Variants of a minibinder against urease subunit gamma

The target was the gamma subunit of urease, the enzyme that hydrolyses urea, from Actinomycetes; the sequence used may represent one domain of the protein. The modelled site was formed mainly by helices, together with adjoining loops and a stretch of strand. The binder was an 83-residue miniprotein. All structures and effects on binding were computed predictions, not measurements.

Target sequence: MLLTPHEQDRLLLSYAAELARRRRARGLRLNHPEAVAILTDHILEGARDGRSVAELMASGRDVLGRDDVMEGVPEMLDDVQVEATFPDGTKLVTVHHPIA

Starting binder sequence: SNENFYLGGFNPSVEEFEKVIKEVEEVIENGGSEDDIRKAVITLLLAGYLIMRKIYRTKSKKERKALKKLFKKIMKLLKKARQ

In silico complex, binder last:
Amino acid sequence: MLLTPHEQDRLLLSYAAELARRRRARGLRLNHPEAVAILTDHILEGARDGRSVAELMASGRDVLGRDDVMEGVPEMLDDVQVEATFPDGTKLVTVHHPIA
Amino acid sequence: SNENFYLGGFNPSVEEFEKVIKEVEEVIENGGSEDDIRKAVITLLLAGYLIMRKIYRTKSKKERKALKKLFKKIMKLLKKARQ
Repeated sequence: MLLTPHEQDRLLLSYAAELARRRRARGLRLNHPEAVAILTDHILEGARDGRSVAELMASGRDVLGRDDVMEGVPEMLDDVQVEATFPDGTKLVTVHHPIA
Repeated sequence: SNENFYLGGFNPSVEEFEKVIKEVEEVIENGGSEDDIRKAVITLLLAGYLIMRKIYRTKSKKERKALKKLFKKIMKLLKKARQ
């Protein structure tokens, strides 16, 4: 069975996020791609779970703190913008300044 | 040492993908620390995800061709990182 491109890109993100979470659990500070992977996965999984756009915009700001990431990473992340599939359709979720 | 790759936000241009892939390639080819290699792998996985999404959205045949070429390079680098 061949994966569709959509299934393929979701596997790539899911694996990136899993690896990044393992690094965070070890106490390692995350770089920019690691932070983006975790934040993006949080939004996509929350959308599948039926959480609202407003809820995810708020919760997205609680996922990572400054101590979780390498110096400079918070300033690299003005917005994280994810097109996510909710039970009732596809919607755009934007988390502004996800690491304060 | 610790590498801090930058992927140009959530919707990188082809040029931004090329830059980060080249930086990651140098780390993998030069045999960085175990930590640097794992950061490079995560960077490649995220870039692959973003490239696949962009391939479906772009209306430019030239851009789509460039993105497909970069995706193939990402997969090749991921295989190399396992060695």

In the starting model, the binder's second helix ran across the site, from target R23 and R26 at one end to target P5, D9 and E83 at the other. A loop near the binder's N terminus lay beside target H32, M70, M76 and the strand, and binder F71 in the third helix rested against target L12. Each design was made from, and compared with, the best one so far, called the working design.

Design 1 carried L7→T in the binder's N-terminal loop and underperformed the starting design by a wide margin in silico. Binder L7 had only grazed target H32, and the threonine variant could not be placed reliably on the target. So slight a contact did not explain the loss. The leucine may have helped to organize the loop in a way that a smaller, polar side chain could not. The edit was dropped.

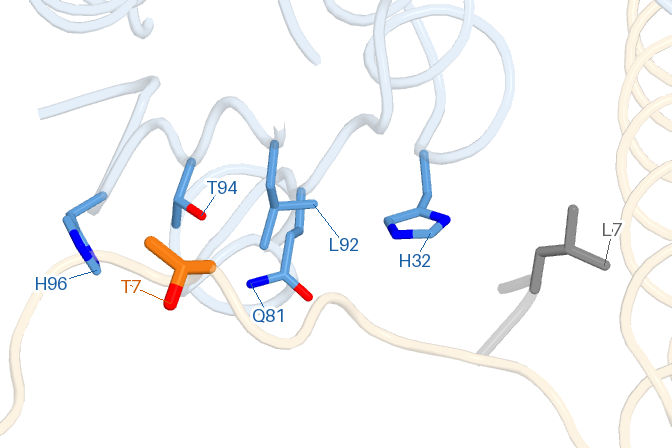
L7→T overlaid on the earlier pose near target H32, Q81 and T94, with the old side chain in gray, the new one in orange and target residues in blue. Each close-up shows one of several predicted models, with close polar atoms joined by dashes; the text follows the consensus of the predictions, so the two can differ.

Design 2 combined L46→Y and R53→N, both in the second helix, and was expected to be a much weaker binder. Binder L46 had sat against the nonpolar target residues P33 and V36, while binder R53 had formed both a salt bridge with target E83 and a hydrogen bond to its backbone. The variant had no dependable binding mode. A hydroxyl in a nonpolar patch, the loss of arginine's reach and charge, or both could have been responsible. Neither edit was kept.

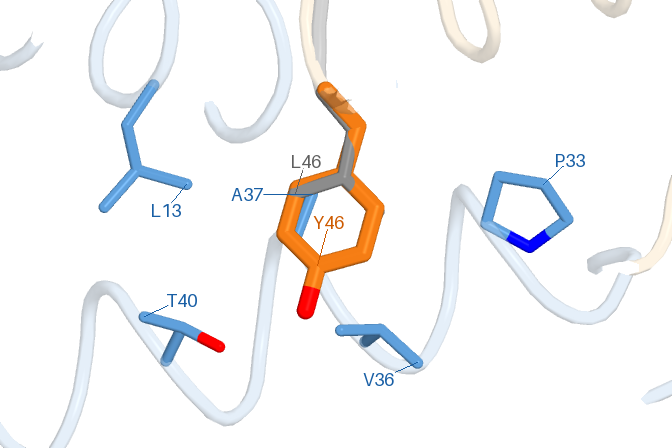
L46→Y overlaid on the earlier pose, with target L13, P33, V36, A37 and T40.

Design 3, with L46→W alone, outperformed the working design in silico. The tryptophan retained leucine's contacts with target P33 and V36 and also reached L13, A37 and T40, suggesting that its broad ring filled a largely hydrophobic surface that leucine had only partly covered. Elsewhere, binder E3 gained a backbone hydrogen bond to target N31, binder N4 met target M76 and binder R38 met target R23, while binder R57 lost its salt bridge with target E83. This became the working design.

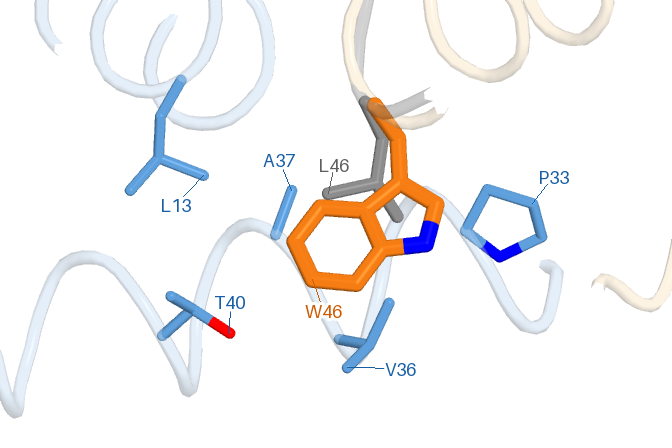
L46→W among target L13, P33, V36, A37 and T40.

In design 4, R53→N was made by itself, and predicted binding was far weaker. The arginine's hydrogen bond to the backbone of target E83 gave way to one between the asparagine and target D9. The new bond was apparently a poor substitute, perhaps because a long, positive side chain both tied the helix to the target's strand and suited the acidic surroundings. This edit could thus have accounted for the result of design 2, leaving the effect of tyrosine at binder position 46 unresolved. Binder R53 was retained.

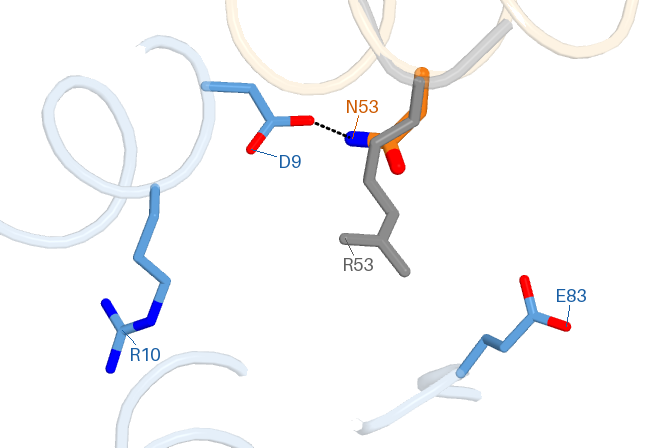
R53→N beside target D9, R10 and E83.

Design 5 introduced Y49→Q in the second helix and was greatly inferior by the score. Binder Y49, one turn from W46, had lain against target D9, L13 and T40, sharing the latter two with the tryptophan. With glutamine, no convincing complex was obtained. A flexible, polar amide probably could not replace the flat packing surface of the ring, and the tyrosine stayed.

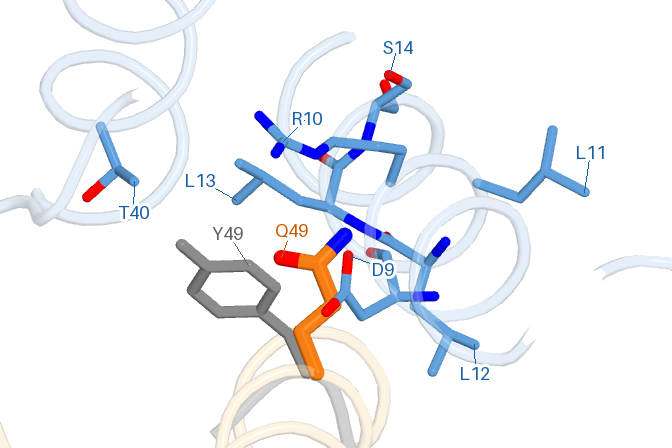
Y49→Q superimposed on the earlier pose, near target D9, L13 and T40.

Design 6 returned to the loop with L7→Q, which gave much weaker predicted binding. The leucine's only contact was still a marginal one with target H32, and the variant's position on the target was uncertain. Glutamine is closer to leucine in size than threonine is, so the two results together pointed to a need for hydrophobic character, although the contacts did not show why. The working design was unchanged.

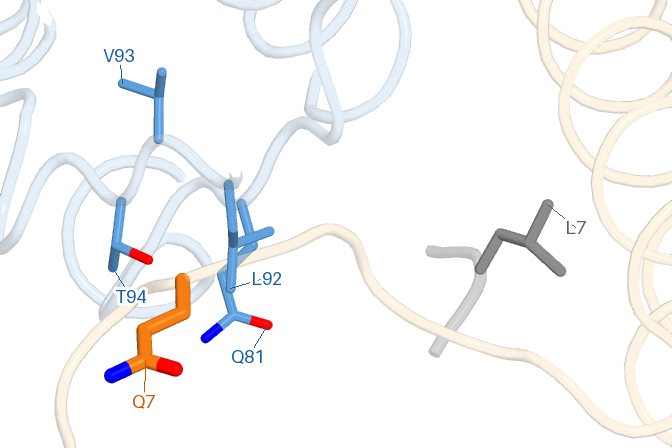
L7→Q superimposed on the earlier pose, near target Q81, L92, V93 and T94.

With D35→N, near the start of the second helix, design 7 was about level with the working design by the score. The aspartate's salt bridge with target R23 became a hydrogen bond to the same residue. A neutral polar group of similar shape therefore seemed sufficient at this edge of the site. The edit offered no advantage and was not carried forward.

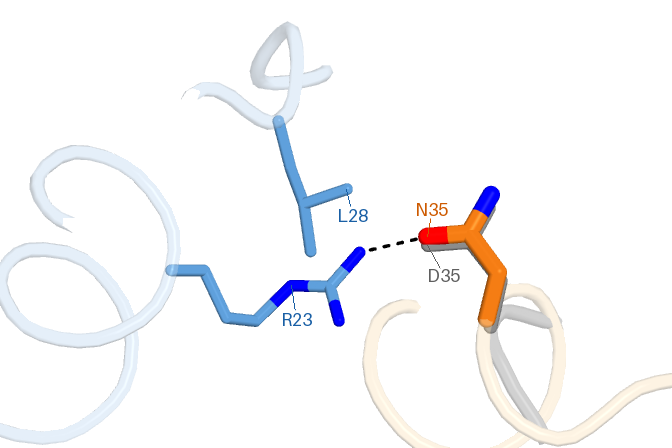
D35→N with target R23 and L28.

Design 8 carried Y49→L and markedly underperformed in silico. In place of the tyrosine's packing against target D9, L13 and T40, there was no reliably modelled interface. Since neither polar glutamine nor nonpolar leucine had substituted for it, the size and aromatic shape of tyrosine appeared to matter beyond simple hydrophobicity, though a role for its hydroxyl was not excluded. Binder Y49 was again retained.

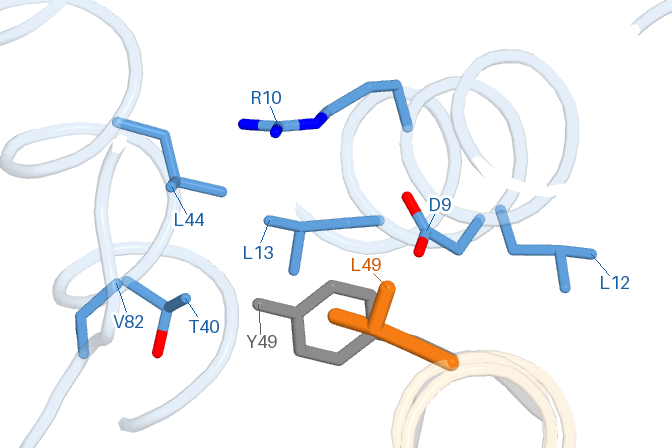
Y49→L laid over the earlier pose, with target D9, L13, T40 and L44 among the residues shown.

Design 9, bearing T43→V in the second helix, was expected to bind far more weakly. Binder T43 had rested on target P33, and the valine variant found no well-defined placement. Valine has nearly the shape of threonine, with a methyl group instead of the hydroxyl, so that packing contact did not account for the result. The hydroxyl may have had a polar role within the binder or toward solvent. The edit was discarded.

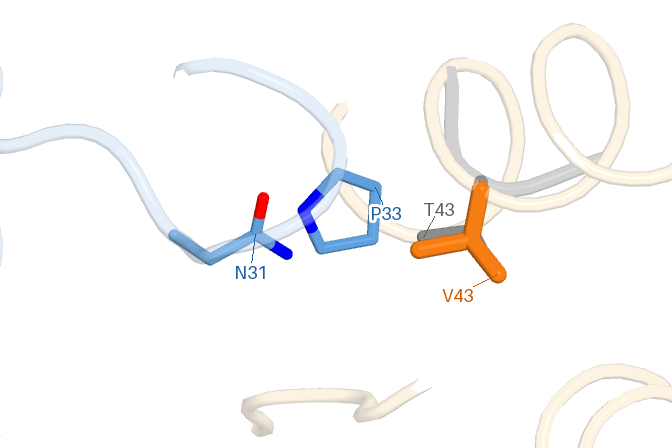
T43→V laid over the earlier pose, beside target N31 and P33.

Design 10 paired F5→Y in the loop with D35→M in the second helix and was far inferior by the score. Binder F5 had lightly brushed target N31 and P33, and binder D35 had formed its salt bridge with target R23; the variant's contacts could not be assigned with confidence. Methionine lacks the polar group that asparagine had preserved in design 7, and the added hydroxyl at binder position 5 might have disturbed the loop. The two effects could not be separated, and both edits were dropped.

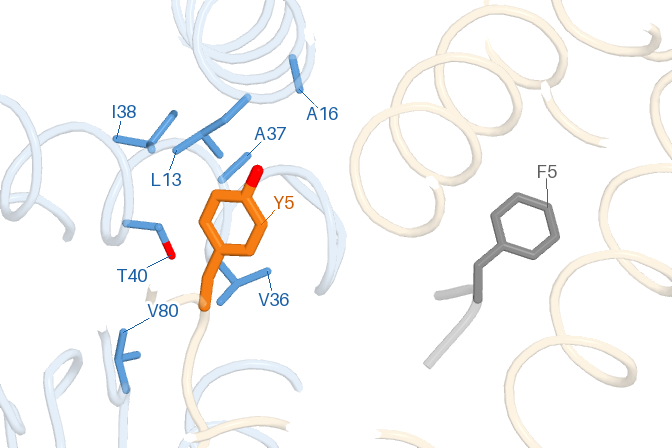
F5→Y overlaid on the earlier pose, with target L13, A16, V36, T40 and V80 among the residues shown.

Design 11 introduced G48→M in the second helix, and predicted binding fell sharply. The glycine had been just within reach of target L12, and the methionine variant gave no trustworthy complex. Although methionine generally favors a helix more than glycine does, there may have been no room for a long side chain, either against the target or within the binder. The glycine was kept.

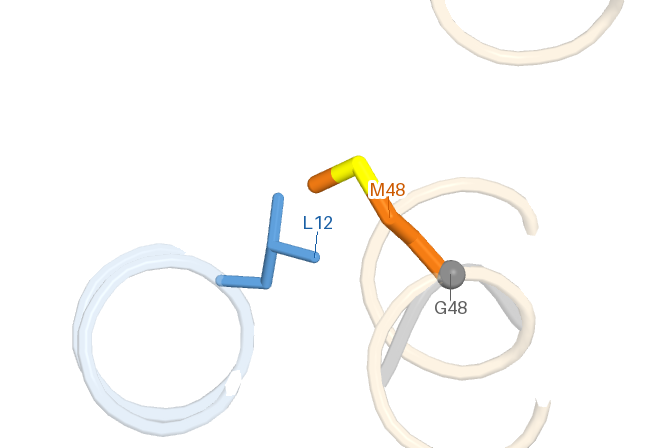
G48→M overlaid on the earlier pose, next to target L12.

Design 12 paired F10→M in the loop with K39→R in the second helix and was far superior by the score. Binder F10 had contacted target V36, D79 and V80, whereas methionine touched only V80. Like the lysine before it, binder R39 formed a salt bridge with target E34 and a hydrogen bond to the backbone of target R29, despite the nearby positive charge of target R23. The lysine's packing against target N31 was lost, as were a hydrogen bond from binder N4 to the backbone of target H32 and the packing of binder R38 against target R23. These changes did not explain the gain. Arginine may have made the same polar bonds with better geometry, but neither edit could be credited alone. Both entered the working design.

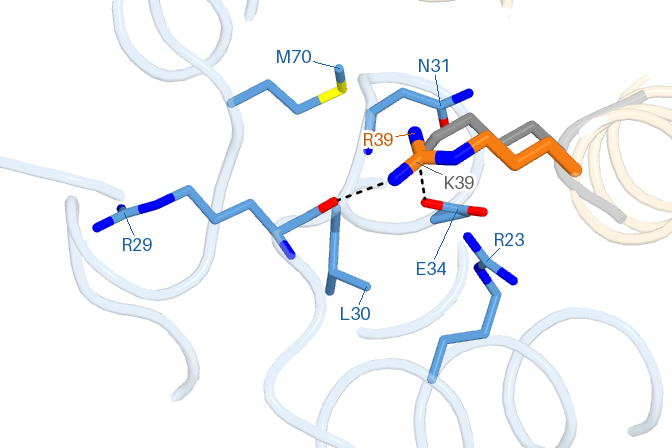
K39→R with target R23, R29, N31 and E34.

Design 13 reversed a charge in the second helix with R38→E and was expected to be a stronger binder. The arginine had stood close to the like charge of target R26. Glutamate instead formed salt bridges with target R23 and R26 and lay against R23, which binder R39 now also packed against. Replacing repulsion with attraction at this basic patch was the likely source of the improvement, and the edit was carried forward.

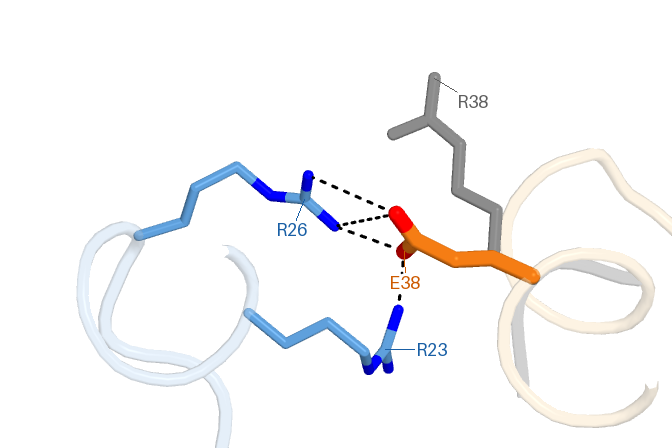
R38→E facing target R23 and R26.

In design 14, the loop edit M10→D left predicted binding essentially unchanged. The methionine's contact with target V80 disappeared, and the aspartate only skimmed target Q81. Binder I42 gained a contact with target A20, while binder E38 ceased to pack against target R23. Tolerance of so different a side chain suggested that methionine's packing contributed little, though it did not reveal whether removing phenylalanine had helped in design 12. The working design kept M10.

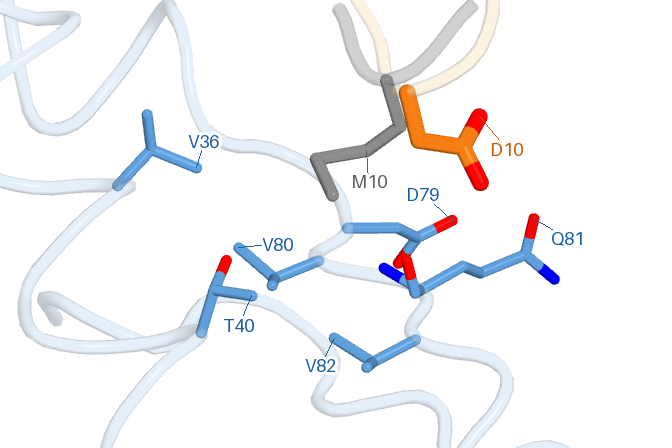
M10→D near target D79, V80, Q81 and V82.

Design 15 carried R39→V and underperformed in silico. The arginine had bonded to target E34 and the backbone of target R29 while lying against target R23 and N31; valine made only glancing contact with R23, N31 and E34. Binder F5, M10 and E38 also lost packing against target P33, V80 and R23, respectively, although binder I42 gained contacts with target A16 and A20. A short, nonpolar side chain presumably could not replace the arginine's polar links, and binder R39 was retained.

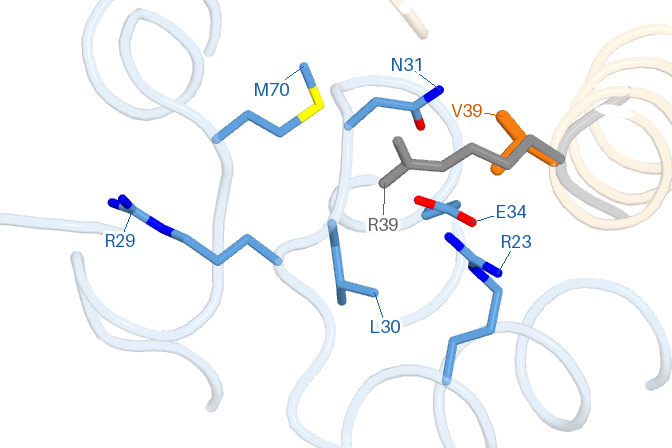
R39→V with target R23, R29, N31 and E34.

Design 16, with Y56→F toward the end of the second helix, was comparable to the working design by the score. The tyrosine had leaned on target P5, whereas phenylalanine made no persistent contact with the target. That peripheral contact therefore seemed dispensable. The edit was not adopted.

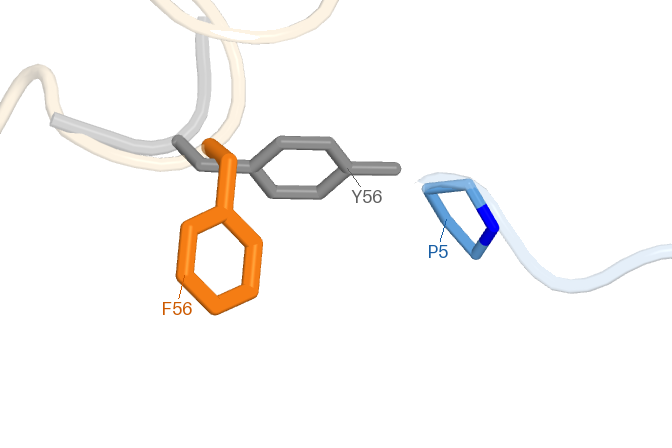
Y56→F beside target P5.

The best design overall was design 13, which differed from the start by F10→M, R38→E, K39→R and L46→W. Its predicted binding was far stronger than that of the starting design, and its interface was modelled with confidence.

Final binder sequence: SNENFYLGGMNPSVEEFEKVIKEVEEVIENGGSEDDIERAVITLLWAGYLIMRKIYRTKSKKERKALKKLFKKIMKLLKKARQ

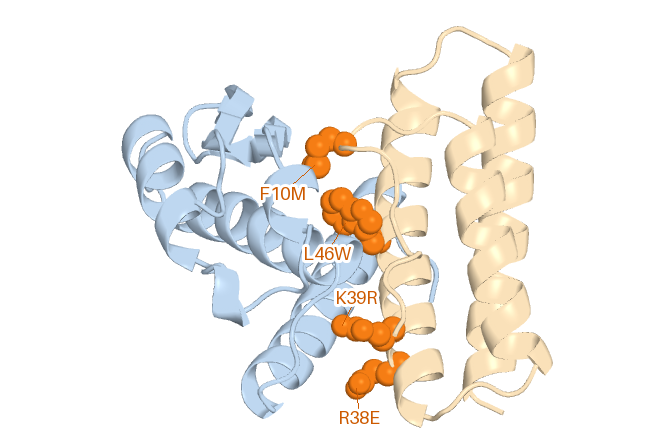
The whole final complex, with the target in pale blue, the binder in pale orange and the side chains that differ from the start as orange spheres.

Taken together, the predictions favored a binder helix with large aromatic side chains at the center of the site and complementary charges at either end. Binder W46 covered target L13, P33, V36, A37 and T40, with binder Y49 alongside on target D9, L13 and T40. At one end, the preferred residues were an acid at binder position 38, facing target R23 and R26, and a long, basic side chain at position 39, reaching target E34 and the backbone of target R29. At the other, binder R53 reached the backbone of target E83. Binder I42, L45, M52 and F71 added nonpolar packing but were never varied.

Asparagine at binder position 35, aspartate at 10 and phenylalanine at 56 made little computed difference. The predictions disfavored a positive charge at binder position 38, short neutral replacements for the arginines at 39 and 53, and loss of the aromatic ring at 49. They also argued against polar residues at binder position 7, valine at 43 and a bulky side chain at 48, three positions that were far more sensitive than their modest contacts suggested.